The target is a DUF4376 domain-containing protein from Ralstonia.

Target sequence: MEYQLGSNDTVVRLDDNAIIPADPDNADYREYLAWVEAGNTAMPRSSQTSADAKSAQVTIVETAYRAAAQQPVSYMQTMFQADVASQAGVAKALVAGAPLPPDFFWLDAANRRVPMTFVQLQGLAGAMLAQRQAAFAKKTTLKERIRNAEADEDVQAVTWD

Starting binder sequence: DEVIELIAEARKLIKEFEEDDDDDDDEDDDEDLIQLFKMSIIIIFPNYASFATGKDGKDGEEYKPAAPNLKASMKAIKELIDIARKKIERKKK

The two are predicted to dock like this:
Amino acid sequence: MEYQLGSNDTVVRLDDNAIIPADPDNADYREYLAWVEAGNTAMPRSSQTSADAKSAQVTIVETAYRAAAQQPVSYMQTMFQADVASQAGVAKALVAGAPLPPDFFWLDAANRRVPMTFVQLQGLAGAMLAQRQAAFAKKTTLKERIRNAEADEDVQAVTWD
Amino acid sequence: DEVIELIAEARKLIKEFEEDDDDDDDEDDDEDLIQLFKMSIIIIFPNYASFATGKDGKDGEEYKPAAPNLKASMKAIKELIDIARKKIERKKK
């Protein structure tokens, strides 16, 4: 019977690859402790990770990024949708330029008409950009941590939150 | 001045990513980074079409920065430039 140290204080039983929590009420963990008391030493924690584990975790992070990058944004004391279509719409209106039509407005997240000047529309676009850019930077950082992780448990520990 | 220099650097980085024929799994990130740069530039220079085509502004008007929160827009571009440079450096390894 041989054991290897796992992540988060777990122990892996190598005969069947069972993952044993460090819980003194767990019978498998008590058996491990008895084995150690008999003078044995668990193998050190594996540094191996699989490409599949890293790929799956990247997908989780990218999904969270897309959600975070498209949350409604606060601007002019209300909430505006900031999904990709809304971002494209604001960008198109800015490219068309000043002056805006009379009575120009933008819909807030509750579909209320918010009168807007061109400068205010630039401000809304700025709020959308700030949110999207912050989410992008976070995604980049988390993907770097995933890439550098040495064990599957460390890969799975990289979360958006 | 500093705004014009930042925009020129952003244009250079956009071109490097658009001309990159690398088919690695980061292609969606490159596209997203390009769109972030383009949005930053549109906020500062509302005549985005002139920037994308290389033509001068509307009706021959001089390019002039005109953003209500220019300091924040410049900060966003600087962060994007840093991210882009790190990404390029990583690809060279």
């Amino acid at each position: 019977m041989e054991y290897q140290l796992g992540s988060n204080d777990t122990v892996v039983r190598l005969d069947d690859n069972a993952i044993i929590p460090a819980d003194p009420d767990n019978a498998d963990y008590r058996e491990y402790l008895a084995w150690v008391e008999a003078g044995n030493t668990a193998m050190p924690r594996s540094s191996q990770t699989s490409a599949d584990a890293k790929s799956a975790q990247v997908t989780i992070v990218e999904t969270a990024y897309r959600a975070a990058a498209q949350q409604p944004v606060s601007y002019m004391q209300t909430m505006f949708q900031a999904d990709v279509a809304s971002q494209a719409g604001v960008a198109k209106a800015l490219v068309a330029g000043a002056p805006l039509p009379p009575d120009f407005f933008w819909l807030d997240a509750a579909n209320r008409r918010v009168p807007m000047t061109f400068v205010q529309l630039q401000g809304l676009a700025g709020a959308m950009l700030a949110q999207r850019q912050a989410a992008f930077a976070k995604k980049t950082t988390l993907k770097e941590r995933i890439r550098n992780a040495e064990a599957d448990e460390d890969v799975q520990a990289v979360t958006w939150d | 001045d500093e705004v014009i220099e930042l925009i020129a650097e952003a244009r250079k980085l956009i071109k490097e990513f658009e001309e990159d024929d690398d088919d690695d799994d980061d292609e969606d990130d490159d596209e997203d980074l390009i769109q972030l740069f383009k949005m930053s530039i549109i906020i500062i220079f509302p005549n985005y079409a002139s920037f994308a085509t290389g033509k001068d502004g509307k009706d021959g008007e001089e390019y002039k920065p005109a953003a209500p929160n220019l300091k924040a827009s410049m900060k966003a571009i600087k962060e994007l430039i840093d991210i882009a440079r790190k990404k390029i450096e990583r690809k060279k390894k």

All structures and outcomes here are computed rather than measured, so any judgment of binding is a prediction.

## Asp32→Glu and Ala76→Thr

The binder's Asp32 lies against the target's Tyr65 and Phe136, hydrogen-bonding to Tyr65 and forming a salt bridge with Arg132. Binder Ala76 only grazes target Gln133. With Asp32→Glu and Ala76→Thr, the variant ranks higher than the start, and both changes are kept. Glu32 preserves the aspartate's contacts, while Thr76 reaches target Leu129 and Gln133. The added packing may help, though neither change is tested alone.

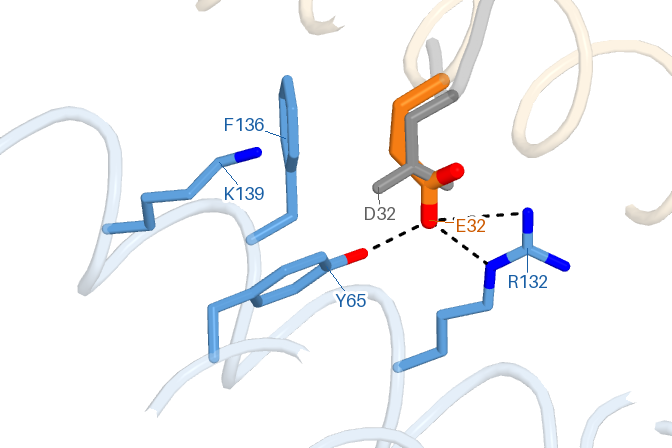
Asp32→Glu beside Tyr65, Arg132, Phe136 and Lys139, with the old side chain gray, the new one orange and target residues blue. These views use one predicted model apiece and draw its polar contacts as dashes; only those that persist from model to model count as bonds in the text.

## Leu33→Ala and Ala67→Glu

Binder Leu33 rests on target Phe136, and binder Ala67 brushes target Gln122. Combining Leu33→Ala with Ala67→Glu is computed to be strongly unfavorable. No reliable bound arrangement emerges. Lost hydrophobic cover on Phe136 is a plausible cause, but so is the added charge.

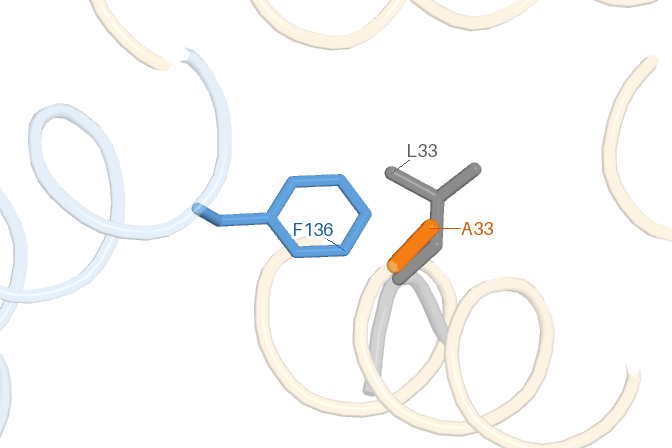
Leu33→Ala near target Phe136.

## Leu36→Asp

Leu36→Asp replaces a binder side chain nestled against target Arg132, Gln133 and Phe136. The variant ranks far lower. Asp36 forms a salt bridge with Arg132 and touches target Leu129, but leaves Gln133 and Phe136. An ion pair probably cannot repay the lost packing and the cost of stripping water from a carboxylate.

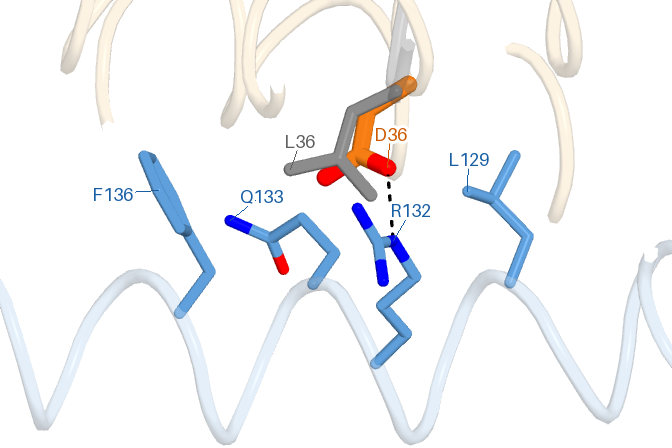
Leu36→Asp among target Leu129, Arg132, Gln133 and Phe136.

## Arg90→Lys

Binder Arg90 lies against target Arg147 despite their like charges. Arg90→Lys is computed to be unfavorable. Lys90 gains a salt bridge with target Glu144, yet remains near Arg147 without packing against it. Arginine's flat guanidinium group may tolerate such a neighbor better than lysine's compact charge does.

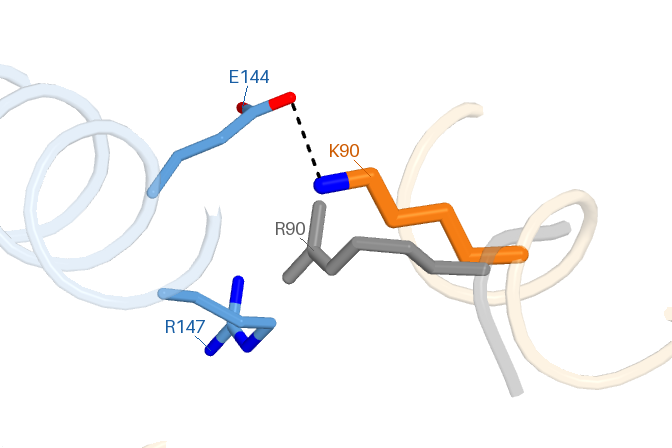
Arg90→Lys with target Glu144 and Arg147.

## Asn47→Thr

Asn47, in the binder's second helix, has no consistent contact with the target. Asn47→Thr leaves the ranking about the same and is not kept. Thr47 hydrogen-bonds to target Gln122, but such a bond may do little more than replace one to water.

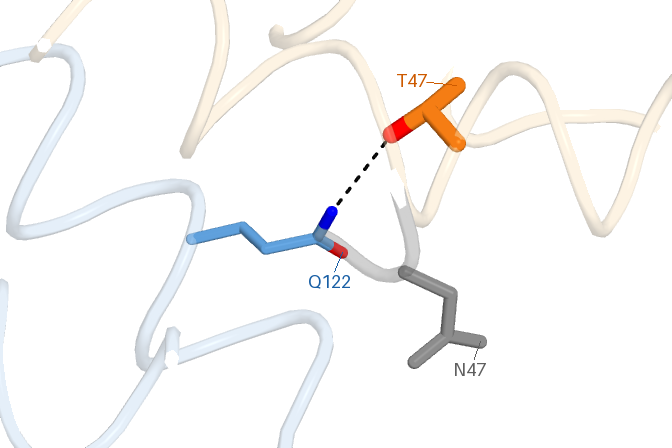
Asn47→Thr near target Gln122, with the old binder laid onto the new pose.

## Glu62→Asp and Pro65→Asp

Neither Glu62 nor Pro65, in the binder's third helix, holds a steady contact with the target. Together, Glu62→Asp and Pro65→Asp are computed to be favorable, and they carry forward. Asp65 meets target Val119, which Asp62 also skims. Binder Asn47 now hydrogen-bonds to target Gln122, and binder Asn69 to the backbone of Val119. This region seems to sit more closely on the target, though the credit cannot be divided.

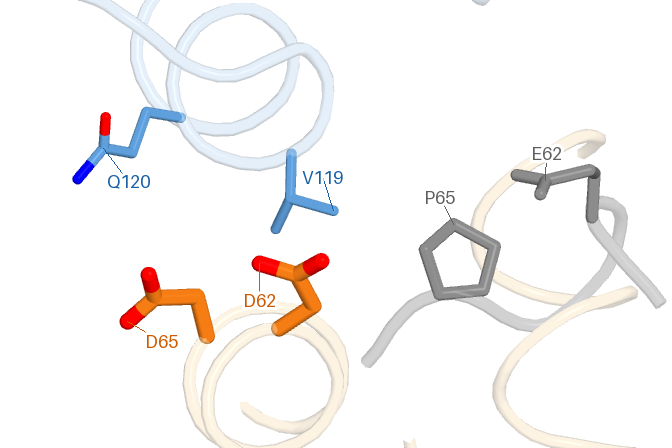
Glu62→Asp and Pro65→Asp near target Val119 and Gln120, with the old binder laid onto the new pose.

## Ile43→Tyr and Ala66→Ile

Binder Ile43 covers target Ala125 and Leu129 and makes a backbone hydrogen bond with Gln122, while binder Ala66 grazes target Val119. Ile43→Tyr with Ala66→Ile ranks lower than the best design so far. Tyr43 touches target Leu94 and Ala125, and Ile66 meets target Tyr75 and Gly123. The binder shifts, gaining some contacts but losing those of its Ile42 and Pro46, which suggests that the added bulk does not fit the earlier arrangement.

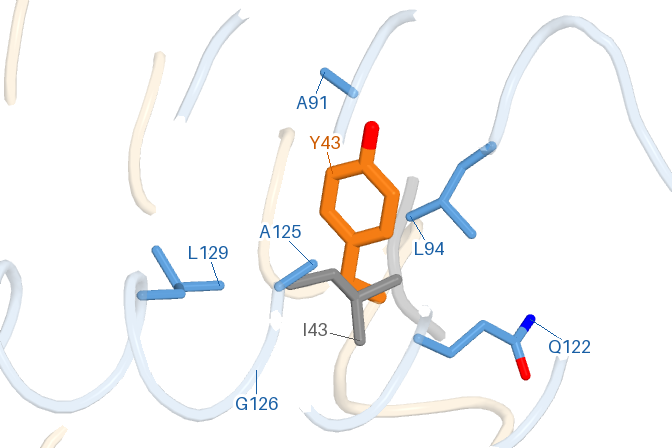
Ile43→Tyr with target Ala91, Leu94, Gln122, Ala125, Gly126 and Leu129.

## Ile42→Ser

Binder Ile42 makes hydrophobic contact with target Leu94 and Val95. The Ile42→Ser variant ranks higher and becomes the best design so far. Ser42 has no lasting target contact. Binder Ser50 now hydrogen-bonds to target Gln122 in place of Ile43 and Asn47, binder Asp65 bonds to target Gln120, and binder Pro46 leaves target Phe118. Giving up the hydrophobic patch may let the binder settle into a better polar network.

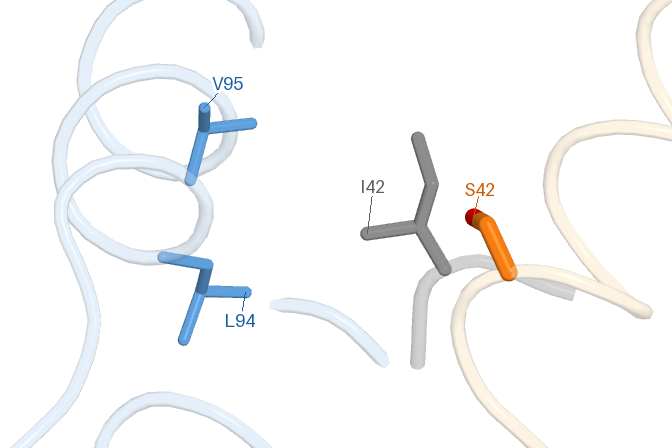
Ile42→Ser beside target Leu94 and Val95.

## Glu32→Lys and Thr76→Val

Binder Glu32 engages target Tyr65, Arg132 and Phe136, and binder Thr76 sits on target Leu129 and Gln133. Making both Glu32→Lys and Thr76→Val ranks far lower. Val76 keeps its neighbors and adds target Ala130. Lys32 still touches Phe136, but loses the hydrogen bond and salt bridge and approaches the positive target Lys139. The charge reversal is the likelier cause, although this pair cannot establish it.

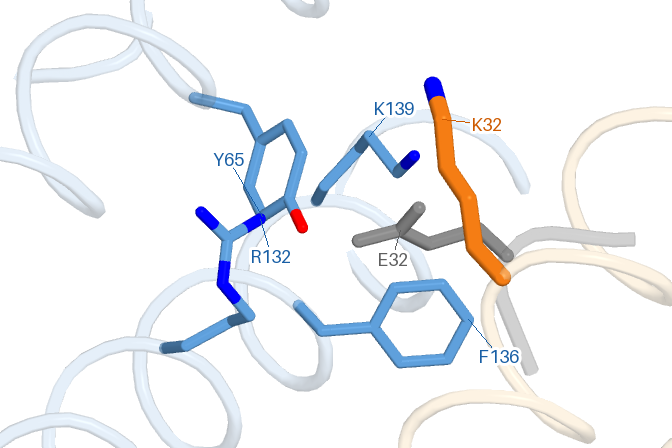
Glu32→Lys among target Tyr65, Arg132, Phe136 and Lys139.

## Leu80→Phe

In the binder's third helix, Leu80 leans on target Gln133. Leu80→Phe is computed to be highly unfavorable. The ring touches target Leu129 as well as Gln133, but binder Ser50 loses its bond to target Gln122, and binder Arg90 loses a salt bridge it has by now formed with target Glu144. The larger side chain may disturb how the helices seat, with effects at both ends of the interface.

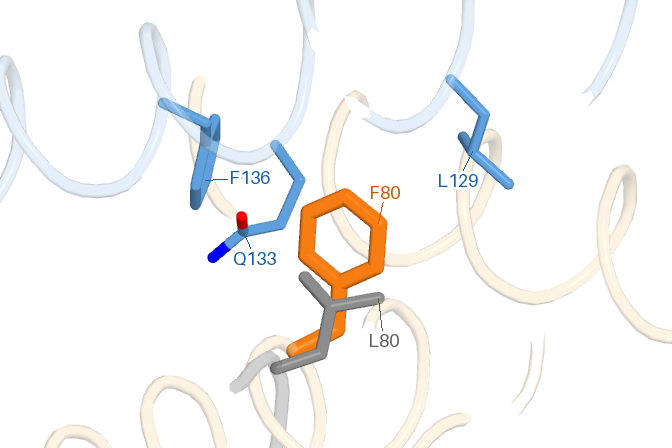
Leu80→Phe with target Leu129, Gln133 and Phe136.

## Asn47→Thr in a new setting

In the best design so far, binder Asn47 makes only glancing contact with target Gln122. This time Asn47→Thr ranks lower. Thr47 again hydrogen-bonds to Gln122, but binder Ser50 loses that partner, and binder Asn69 moves its backbone bond from target Val119 to Gly123. A change that was neutral earlier now appears to compete with an established network.

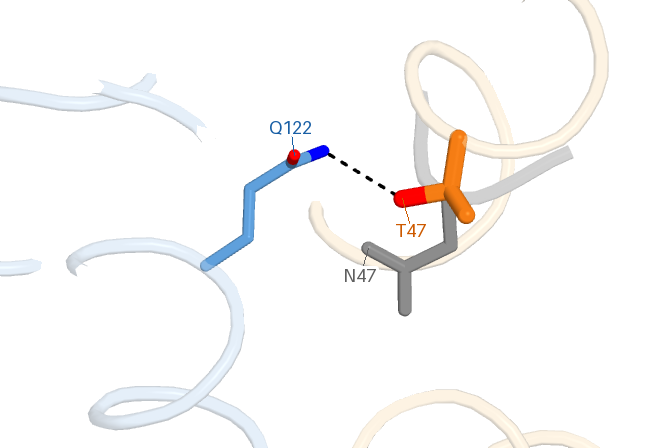
Asn47→Thr beside target Gln122.

## Glu32→Ser and Asn69→Gln

Binder Glu32 bonds to target Tyr65 and Arg132 while touching Phe136, and binder Asn69 bonds to the backbone of target Val119. The variant with Glu32→Ser and Asn69→Gln ranks much lower. Gln69 retains its bond and adds contact with target Gly123, whereas Ser32 keeps only Phe136. Binder Asp26, Ser50 and Asp65 also lose polar links. Removal of the carboxylate may matter most, but either change could contribute.

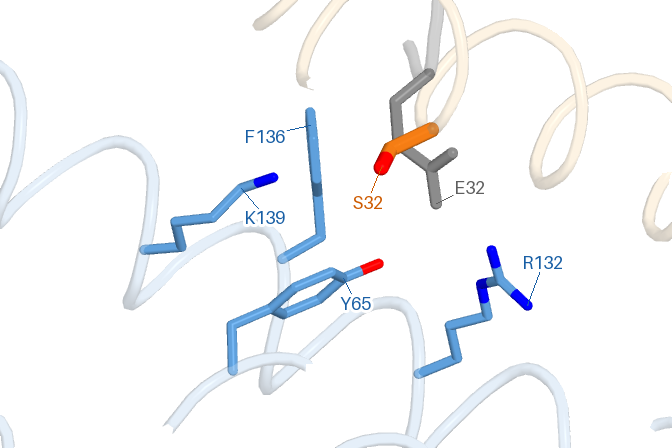
Glu32→Ser with target Tyr65, Arg132, Phe136 and Lys139.

## Glu32→Lys alone

Here Glu32→Lys is the only change, replacing the binder's partner for target Tyr65, Arg132 and Phe136. It is computed to be strongly unfavorable. The binder has no dependable placement on the target. Charge reversal is thus damaging even without Thr76→Val, probably because it puts a cation near target Arg132 and Lys139.

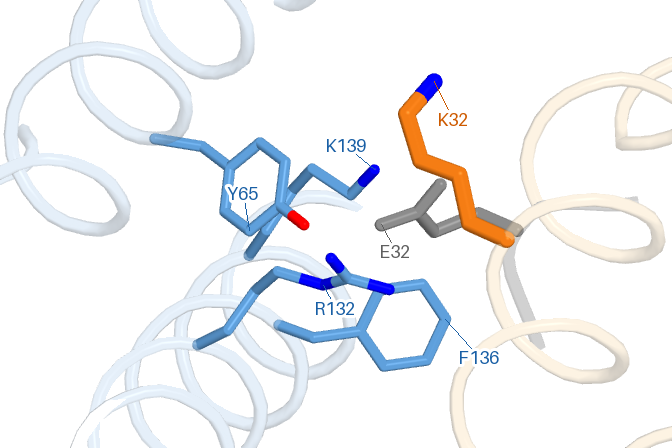
Glu32→Lys near target Tyr65, Arg132, Phe136 and Lys139.

## Asp29→Ala

Binder Asp29 forms salt bridges with target Lys139 and Lys143 and touches Phe136, but also lies near the like-charged target Glu62. With Asp29→Ala, the design ranks lower. Ala29 just skims Phe136 and Lys143, and binder Glu32 switches its salt bridge from target Arg132 to Lys139. Attraction to the lysines apparently outweighs repulsion from the glutamate.

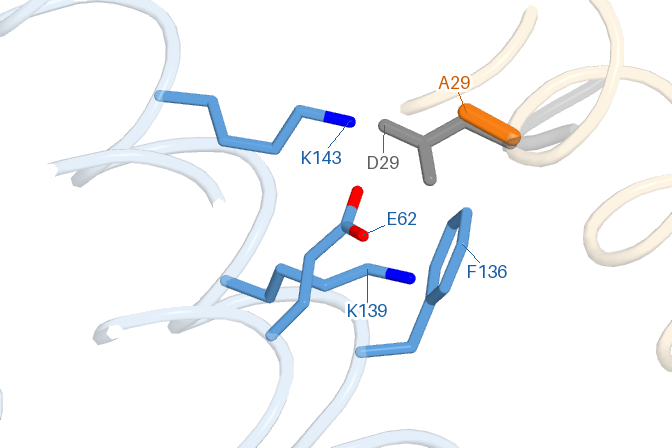
Asp29→Ala among target Glu62, Phe136, Lys139 and Lys143.

## Ser50→Met and Asn69→Leu

Binder Ser50 hydrogen-bonds to target Gln122, and binder Asn69 to the backbone of target Val119. Ser50→Met plus Asn69→Leu ranks far below the best design so far. Met50 rests on Val119, and Leu69 on target Gln122 and Gly123, but both hydrogen bonds are gone. Nonpolar contact seems a poor substitute here, though the share of each change is unknown.

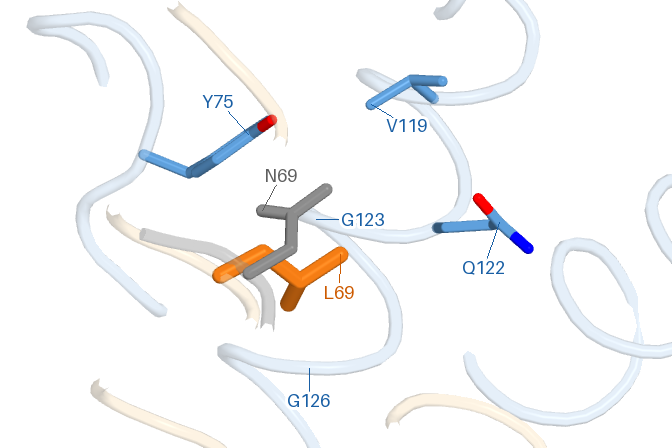
Asn69→Leu with target Tyr75, Val119, Gln122, Gly123 and Gly126.

## Thr76→Asn and Ile83→Lys

Binder Thr76 contacts target Leu129 and Gln133, while binder Ile83 covers target Phe136 and Ala137. Pairing Thr76→Asn with Ile83→Lys is computed to be very unfavorable. Asn76 gains a backbone hydrogen bond with Gln133 and touches target Ala130, but leaves Leu129. Lys83 bonds to target Thr140 but leaves Phe136. Both trade hydrophobic packing for a polar link, which may explain the drop.

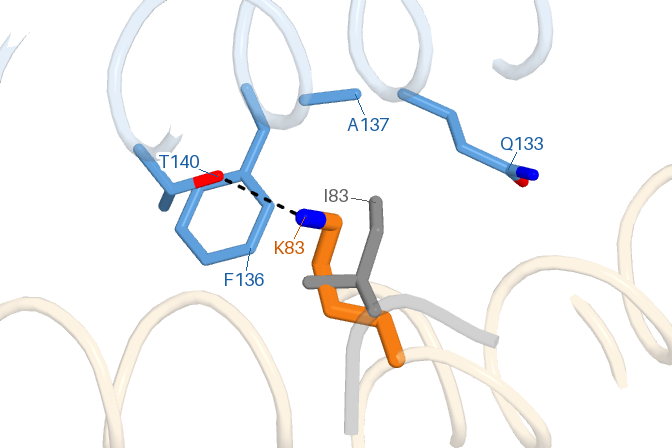
Ile83→Lys with target Gln133, Phe136, Ala137 and Thr140.

## Asp62→Ser

Binder Asp62 now sits against target Val119. Asp62→Ser ranks lower. The smaller serine scarcely reaches Val119, so reduced contact may be responsible, but the contacts do not show whether charge also matters.

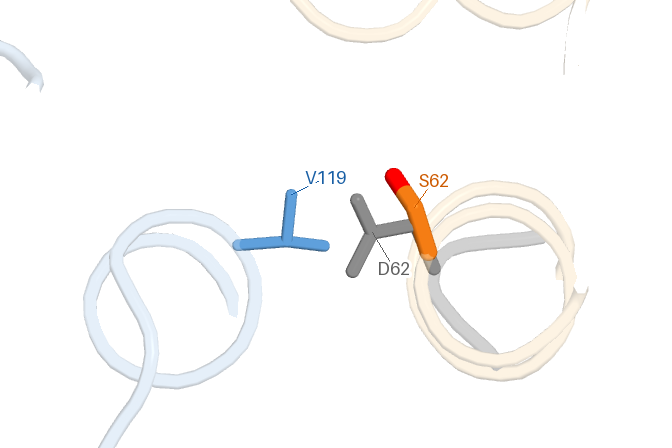
Asp62→Ser beside target Val119.

## What the target wants

The best design overall carries Asp32→Glu, Ile42→Ser, Glu62→Asp, Pro65→Asp and Ala76→Thr. It ranks far higher than the start, and its interface is predicted with confidence.

Final binder sequence: DEVIELIAEARKLIKEFEEDDDDDDDEDDDEELIQLFKMSISIIFPNYASFATGKDGKDGEDYKDAAPNLKASMKTIKELIDIARKKIERKKK

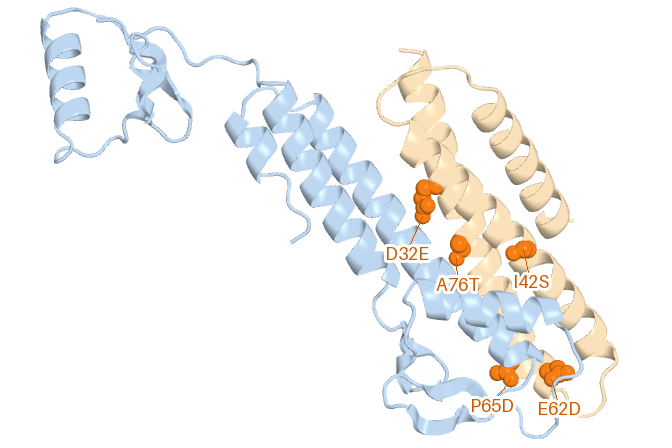
The final complex, with the target pale blue, the binder pale orange and side chains that differ from the start as orange spheres.

The predictions favor a largely aliphatic core along the target helix bearing Leu129, Gln133 and Phe136. The binder supplies it with Leu33, Leu36, Met39, Ile43, Thr76, Leu80 and Ile83. The clearest evidence is for leucine over aspartate at 36 and over phenylalanine at 80; the other core positions are changed only in pairs or not at all.

Beside this core, the predictions favor acidic binder residues: Glu32 for target Tyr65 and Arg132, and Asp29 for target Lys139 and Lys143. Binder Arg90 is preferred to lysine near target Glu144 and Arg147. Around target Val119, Gln120 and Gln122, the favored arrangement uses short polar side chains, the binder's Ser50, Asp62, Asp65 and Asn69. Binder position 42 does better with serine than isoleucine, despite giving up contact.

The predictions argue against a positive charge at binder position 32, charge or aromatic bulk in the core, and changes that displace the hydrogen bonds around target Gln122. A new contact should be weighed against those it costs elsewhere.